# Variants of a minibinder against phenol 2-monooxygenase

The starting design is a 64-residue minibinder with two helices and two strands. Its second strand pairs with a strand of the target, phenol 2-monooxygenase, and its second helix rests against a neighboring target helix.

Target sequence: MSNYHGDNIFQSIKDMKFEQTISHQCGVTMNDSVEARAIAELMATKPGIKVTYLPAMIRIDGEGKIEFSMPEISEALGREMTPHLFEIFTSTHYGRMVMLDDDTVVLFGDMDAALAYE

Starting design: MTREELEKKIKDFSEKYGVDFSGNPIEKALSMSVNLKGKSKEDKKKILREAKEIEELIKRVFLN

Folding the sequences together gives this model.
Amino acid sequence: MSNYHGDNIFQSIKDMKFEQTISHQCGVTMNDSVEARAIAELMATKPGIKVTYLPAMIRIDGEGKIEFSMPEISEALGREMTPHLFEIFTSTHYGRMVMLDDDTVVLFGDMDAALAYE
Amino acid sequence: MTREELEKKIKDFSEKYGVDFSGNPIEKALSMSVNLKGKSKEDKKKILREAKEIEELIKRVFLN
């Protein structure tokens, strides 16, 4: 039975967090649903957005920022989407999620991008 | 500053502005969620500036 090296795991976690900090990447994970698929199909048409289909989950990833327009998503769904309802469909996120108003949720890859957003 | 002092600053910021954090301190900085609906333009800037200051402190304590 091989022994597990705790230092290697700890160092691997630190390396991941350091790379995420300097990579300016951001993303959401949604449970697979009709709503999540419609959101993912919409976001896949946008430059710089990567959509990944996993078992029972959907990832949407971007660099710098990802803008989620509630009106655009509502049109894609055929019914109203709000920031609070959008949050229900996201199980986790990576990045700084900012609900700016009723129409816009932005996920930022770093705080400089968030401060420059006006 | 110590890790404990930093965790207290994060907790105080979260309570002051209703900001949601999860995970270890690095994850907290990278995955925060902020609701700015109804805040004045000036308060939005203030909240985001304080969030950036906390992120810089996390980098200083855990990445340097």
């Amino acid at each position: 039975m091989s022994n597990y090296h705790g230092d290697n795991i700890f160092q691997s976690i630190k390396d991941m967090k350091f790379e995420q900090t300097i990579s300016h990447q951001c993303g959401v994970t949604m449970n697979d649903s009709v709503e999540a698929r419609a959101i993912a199909e919409l976001m896949a048409t946008k430059p710089g957005i990567k959509v990944t289909y996993l078992p029972a989950m959907i990832r949407i990833d971007g660099e710098g920022k990802i803008e989620f327009s509630m009106p655009e998503i509502s049109e894609a769904l055929g019914r109203e989407m709000t920031p609070h309802l959008f949050e229900i469909f996201t199980s986790t996120h990576y990045g700084r999620m900012v609900m700016l108003d009723d129409d816009t949720v932005v996920l930022f890859g770093d705080m400089d991008a968030a401060l420059a957003y006006e | 500053m110590t890790r404990e002092e930093l965790e207290k600053k994060i907790k105080d910021f979260s309570e002051k502005y209703g900001v949601d954090f999860s995970g270890n301190p690095i994850e907290k900085a990278l995955s925060m969620s902020v609701n700015l609906k109804g805040k004045s333009k000036e308060d939005k800037k203030k909240i985001l500036r304080e969030a950036k200051e906390i992120e810089e402190l996390i980098k200083r304590v855990f990445l340097n």

Binder residues L30, M32, V34 and L36 form backbone hydrogen bonds with target G95, M97 and M99. Binder L48 lies against target M111, A114 and L115, while binder K37, K52 and E55 form salt bridges with target D102, D112 and R96, respectively.

All structures and binding effects described here are computed, not measured. Each step is compared with the parent, the best design up to that point. Mutations are always in the binder.

## 1. V34->A

Binder V34, in the second strand, pairs through its backbone with target M97 and M99. The alanine variant is a far poorer predicted binder and is dropped. No reliable bound structure emerges. Alanine can make the same backbone bonds, so its smaller size or weaker preference for strands may be responsible in this parent.

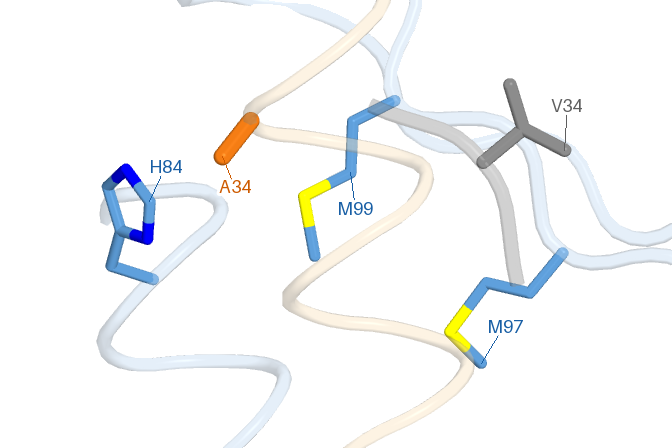
V34->A laid onto the parent's pose near target H84, M97 and M99, with the old side chain gray, the new one orange and target residues blue. The close-ups each come from a single predicted structure, whose polar contacts are dashed; the text follows the consensus of the predictions, so the two can differ.

## 2. L30->K

Binder L30, earlier in that strand, touches target T21 and shares a backbone bond with target G95. Predicted binding is improved, and K30 enters the parent. Lysine keeps the bond and lies against target Y94 and R96, although binder L63 loses target F18. Its long carbon chain may supply useful packing in this pose, despite the positive charge on target R96.

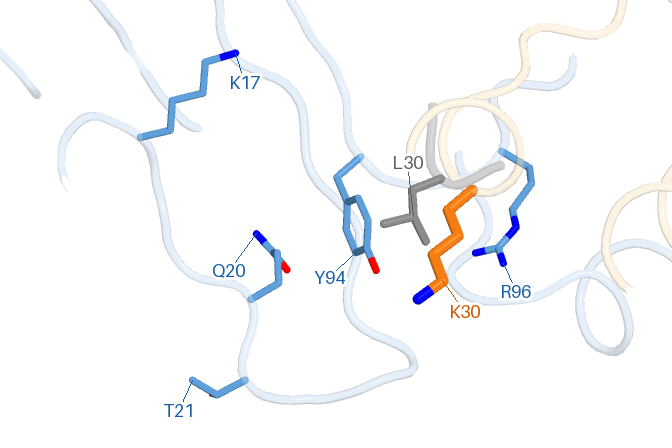
L30->K with target K17, Q20, T21, Y94 and R96.

## 3. V34->A + K52->E

Binder V34 pairs with target M97 and M99. Binder K52, in the second helix, touches target M111 and L115 and forms a salt bridge with target D112. The pair is computed to be strongly unfavorable, so the parent stays. The variant cannot be placed with confidence. Glutamate could repel target D112, but its effect is not separated from the alanine's.

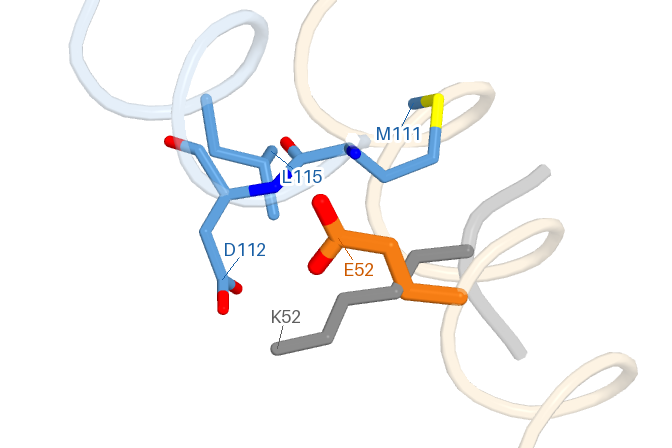
K52->E laid onto the parent's pose beside target M111, D112 and L115.

## 4. V34->A

In the parent carrying K30, binder V34 still bonds to the backbone of target M97 and M99. Predicted binding is sharply reduced, and valine stays. Again there is no dependable pose, so alanine alone could account for the result of step 3.

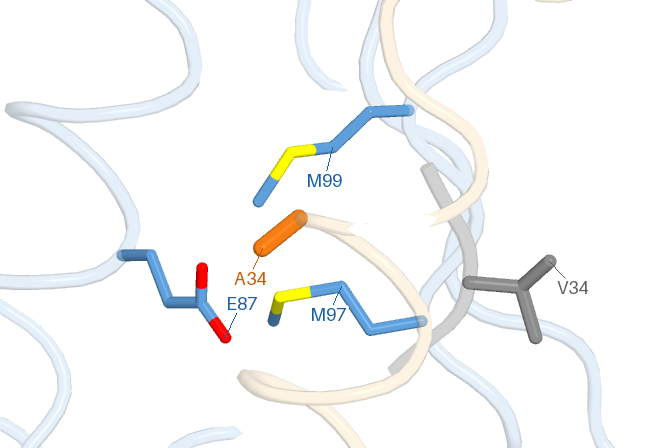
V34->A laid onto the parent's pose near target E87, M97 and M99.

## 5. G23->Y + S33->T

Binder G23, in the first strand, has no lasting target contact, and binder S33, in the second, hydrogen-bonds to target E87. This variant is a better predicted binder, and both mutations are carried forward.

The pose shifts. Tyrosine meets target S12, D15 and M16, while threonine only grazes target E87, H93, M97 and M99. The first helix joins the interface, with binder R3 and E7 on target F10 and binder I10 on target Y4. Binder K30 loses target Y94, and binder S31 loses a bond to target H93. Broader contact with the target's N-terminal region plausibly outweighs these losses, though neither mutation can be credited alone.

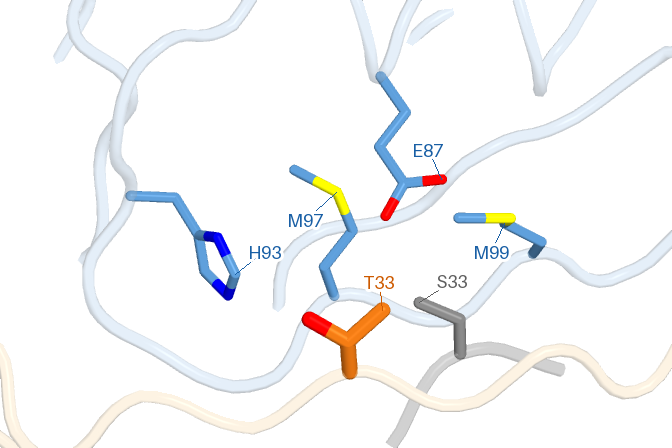
S33->T with target E87, H93, M97 and M99.

## 6. V34->A

Binder V34 now touches target V98 as well as pairing with target M97 and M99. Alanine is computed to be highly unfavorable and is not kept. No convincing complex is predicted, which suggests that this parent also depends on valine's packing or strand preference.

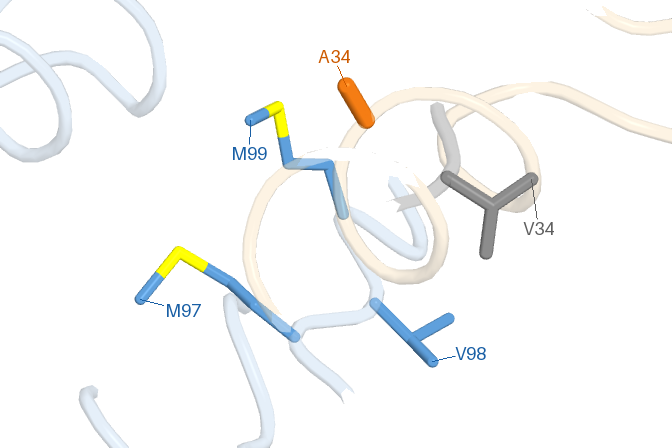
V34->A laid onto the parent's pose beside target M97, V98 and M99.

## 7. K30->L

Binder K30 now touches target M16, forms a salt bridge with target E19, bonds to the backbone of target G95 and sits near the like charge of target R96. Restoring leucine improves predicted binding and gives the new parent.

Leucine rests on target F18. In the shifted pose, nonpolar packing and the removal of a charge beside target R96 may be worth more than the salt bridge, although binder K59 now approaches that arginine. The preferred residue here appears to depend on the pose.

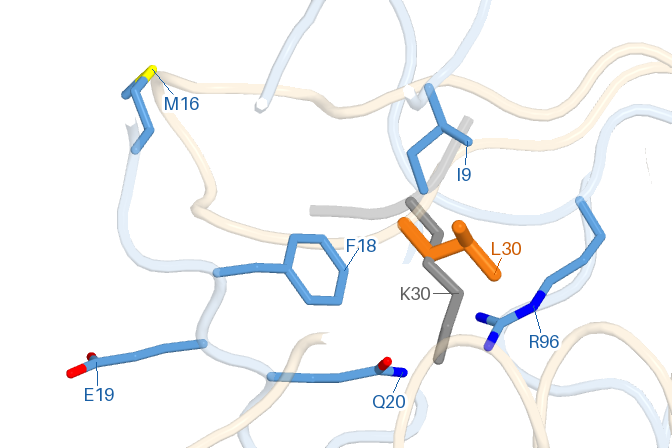
K30->L with target M16, F18, E19 and R96.

## 8. P25->L

Binder P25, in the loop between the strands, makes no persistent target contact. Predicted binding is reduced, so proline stays. Leucine finds no steady partner either, and the binder shifts. Binder L30 gains a backbone bond to target G95, but binder Y23 loses target M16 and binder N24 loses target H93 and Y94. Proline may shape the loop so that its neighbors reach the target.

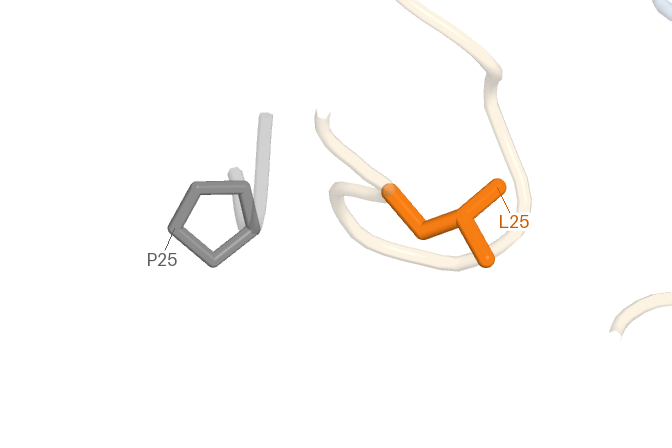
P25->L, with the old binder laid onto the new pose and no target residue close enough to draw.

## 9. S22->V + M32->F

Binder S22, in the first strand, just brushes target I9. Binder M32, in the second, bonds through its backbone to target H93, G95 and M97 and lies against target R96 and M111. Predicted binding is essentially unchanged, and neither mutation is kept. Phenylalanine reproduces methionine's contacts, while valine only skims target N8, I9 and S12, so neither seems to add much.

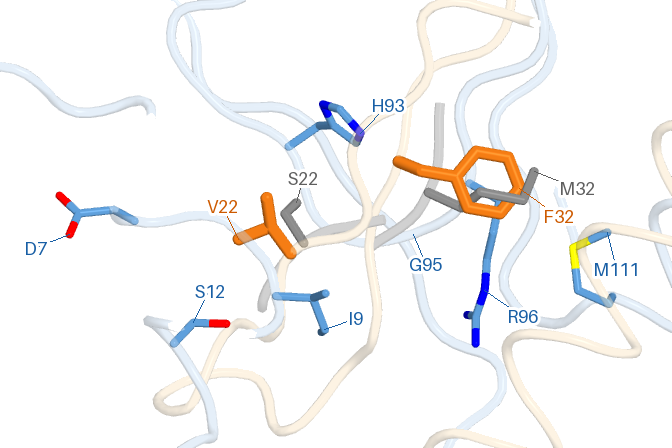
S22->V + M32->F with target I9, S12, H93, G95, R96 and M111.

## 10. V34->A

In the parent carrying Y23, L30 and T33, binder V34 touches target V98 and pairs with target M97 and M99. The alanine variant is a better predicted binder and becomes the parent.

Alanine keeps the backbone bonds and gives up target V98. Binder K37 gains a backbone bond to target M99, binder Y23 reaches target K17, and binder K28 meets target E19. A smaller side chain may let the strand settle once the interface has enough support elsewhere. Still, this parent differs from that of step 6 only at position 30, and the contacts do not fully explain the reversal.

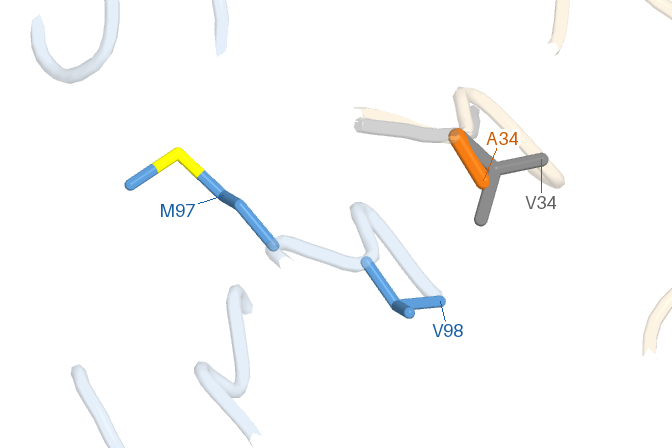
V34->A beside target M97 and V98.

## 11. S31->E + A34->I

Binder S31 touches target H93 and hydrogen-bonds to its backbone, while binder A34 pairs with target M97 and M99. Predicted binding is greatly reduced, and both mutations are discarded. Glutamate lies against target H93 and Y94 without that hydrogen bond, and isoleucine reaches target V98. Binder Y23 loses target K17 and F18, and binder D20 nears the like charge of target E87. Extra bulk along the strand may unseat the binder, but either mutation could be responsible.

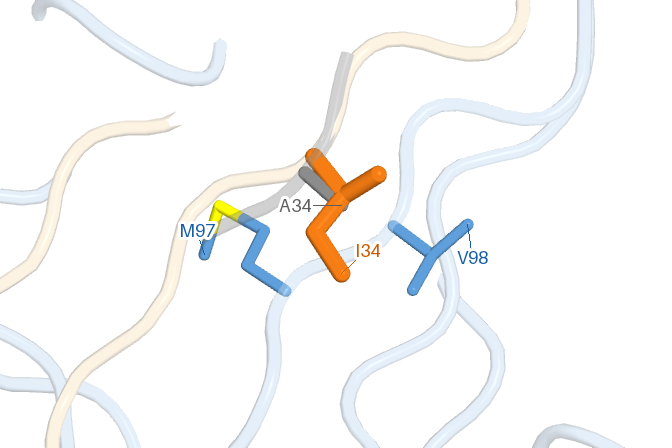
A34->I beside target M97 and V98.

## 12. E7->L

Binder E7, in the first helix, rests against target F10. Leucine is computed to be about neutral and is not adopted. It touches target F10 and Q11, with mixed gains and losses elsewhere. Glutamate's carbon chain may already provide the useful packing.

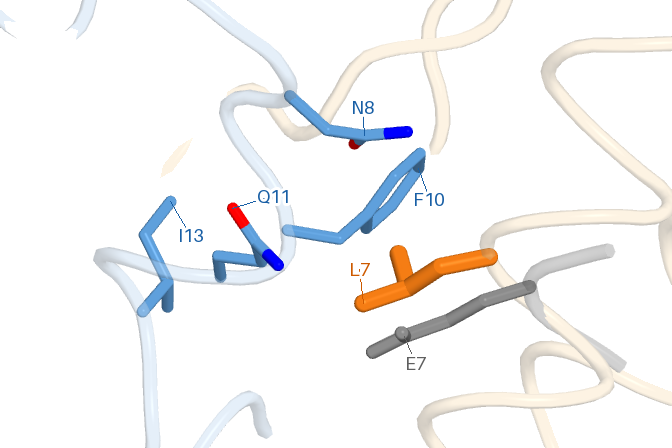
E7->L with target N8, F10, Q11 and I13.

## 13. E55->W

Binder E55, in the second helix, forms a salt bridge with target R96. The tryptophan variant is a poorer predicted binder, so glutamate remains. The ring lies against the arginine but cannot balance its charge, the likely cost. Binder S31 also loses its bond to target H93, and binder N24 leaves target Y94.

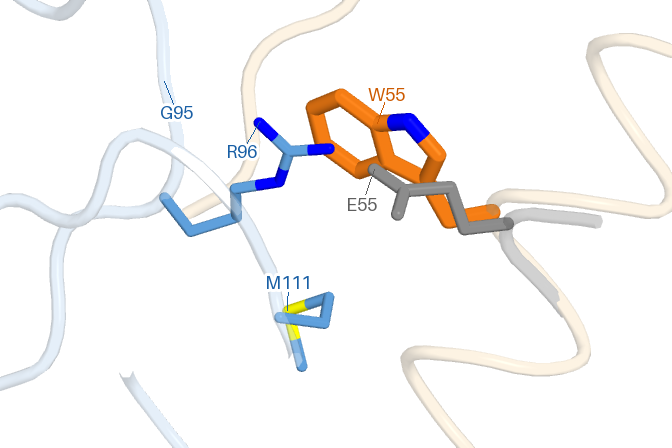
E55->W with target G95, R96 and M111.

## 14. E27->D

Binder E27, in the loop between the strands, forms a salt bridge with target R59 and touches target Y94. Predicted binding is much the same, and the parent stands. Aspartate preserves both interactions, suggesting that either acid has enough reach.

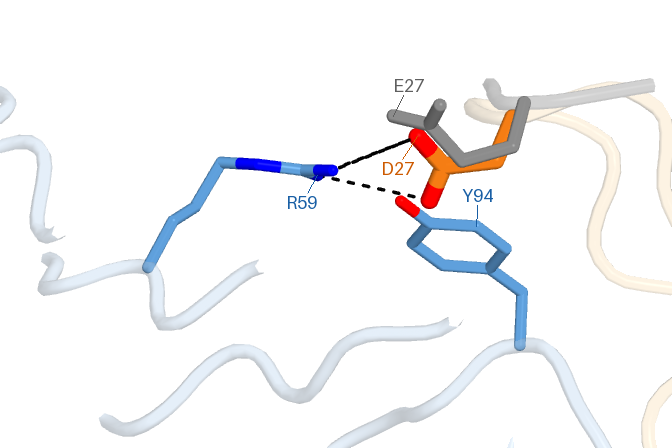
E27->D beside target R59 and Y94.

## 15. R60->E

Binder R60, in the second helix, has no stable target contact. The charge reversal leaves predicted binding about level and is not carried forward. Glutamate also stays out of the interface, probably explaining the indifference.

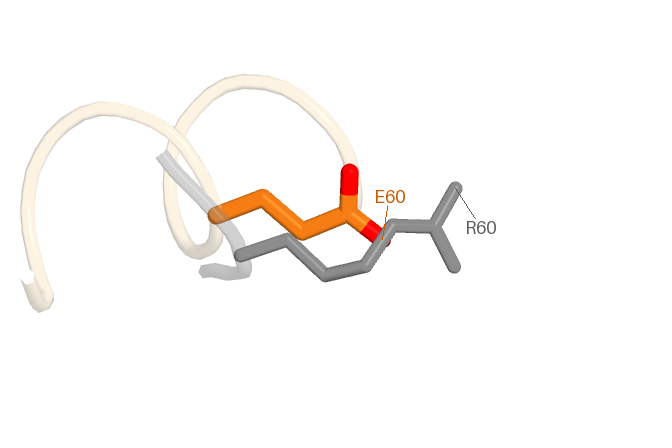
R60->E, with no target residue close enough to draw.

## 16. K28->L

Binder K28, at the start of the second strand, lies against target E19 and shares a backbone bond with it. Leucine is computed to be very unfavorable, and lysine stays. No trustworthy pose results, leaving the cause uncertain. A positive, flexible side chain may suit this acidic neighbor better than a branched nonpolar one.

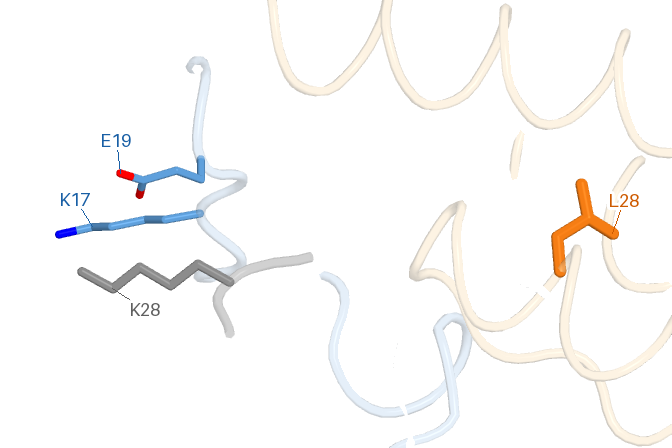
K28->L laid onto the parent's pose near target K17 and E19.

## 17. I10->L

Binder I10, in the first helix, contacts target I9 and F10. Predicted binding is roughly unchanged, and the parent is retained. Of those two, leucine touches only target F10, and binder K28 loses its backbone bond to target E19. A similar nonpolar side chain seems sufficient here.

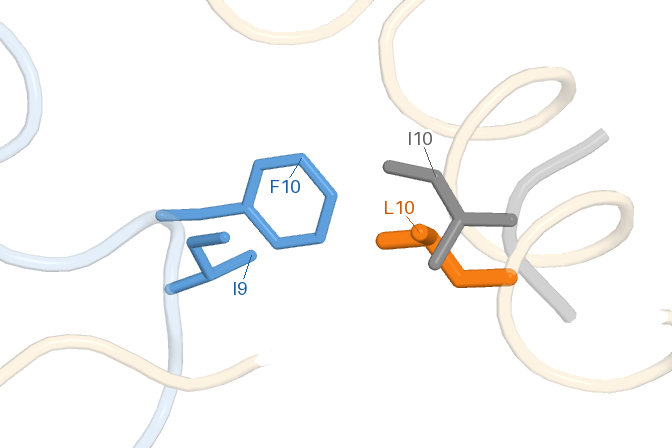
I10->L beside target I9 and F10.

## The best design and what the target wants

The design from step 10 is the best overall and a far better predicted binder than the start. It carries G23->Y + S33->T + V34->A, with position 30 back at leucine.

Final design: MTREELEKKIKDFSEKYGVDFSYNPIEKALSMTANLKGKSKEDKKKILREAKEIEELIKRVFLN

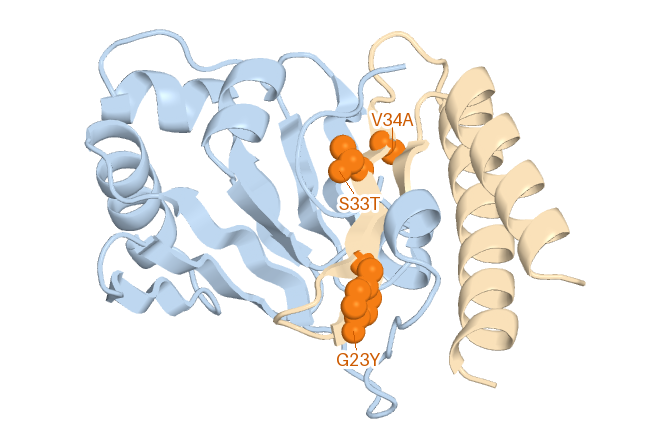
The final complex, with the target pale blue, the binder pale orange and side chains that differ from the start as orange spheres.

The predictions favor backbone pairing between binder positions 30 to 37 and target G95, M97 and M99, flanked by nonpolar packing. Binder M32 and L48 meet the target helix around M111. Binder Y23, L30, I58, F62 and L63 cover target I9, I13, M16 and F18, and isoleucine or leucine at binder position 10 meets target F10. Complementary charges surround this core, with acids at binder positions 27 and 55 facing target R59 and R96, and lysines at 37, 41 and 52 facing target D102, E118 and D112.

The predictions argue against leucine in place of binder P25 or K28, against trading the acid at 55 for tryptophan, and against combining glutamate at 31 with isoleucine at 34. Binder positions 30 and 34 depend on context. Leucine at 30 is preferred to lysine once Y23 and T33 are present, and alanine at 34 is favored only alongside Y23, T33 and L30 together. In every other background tried, the predictions favor valine.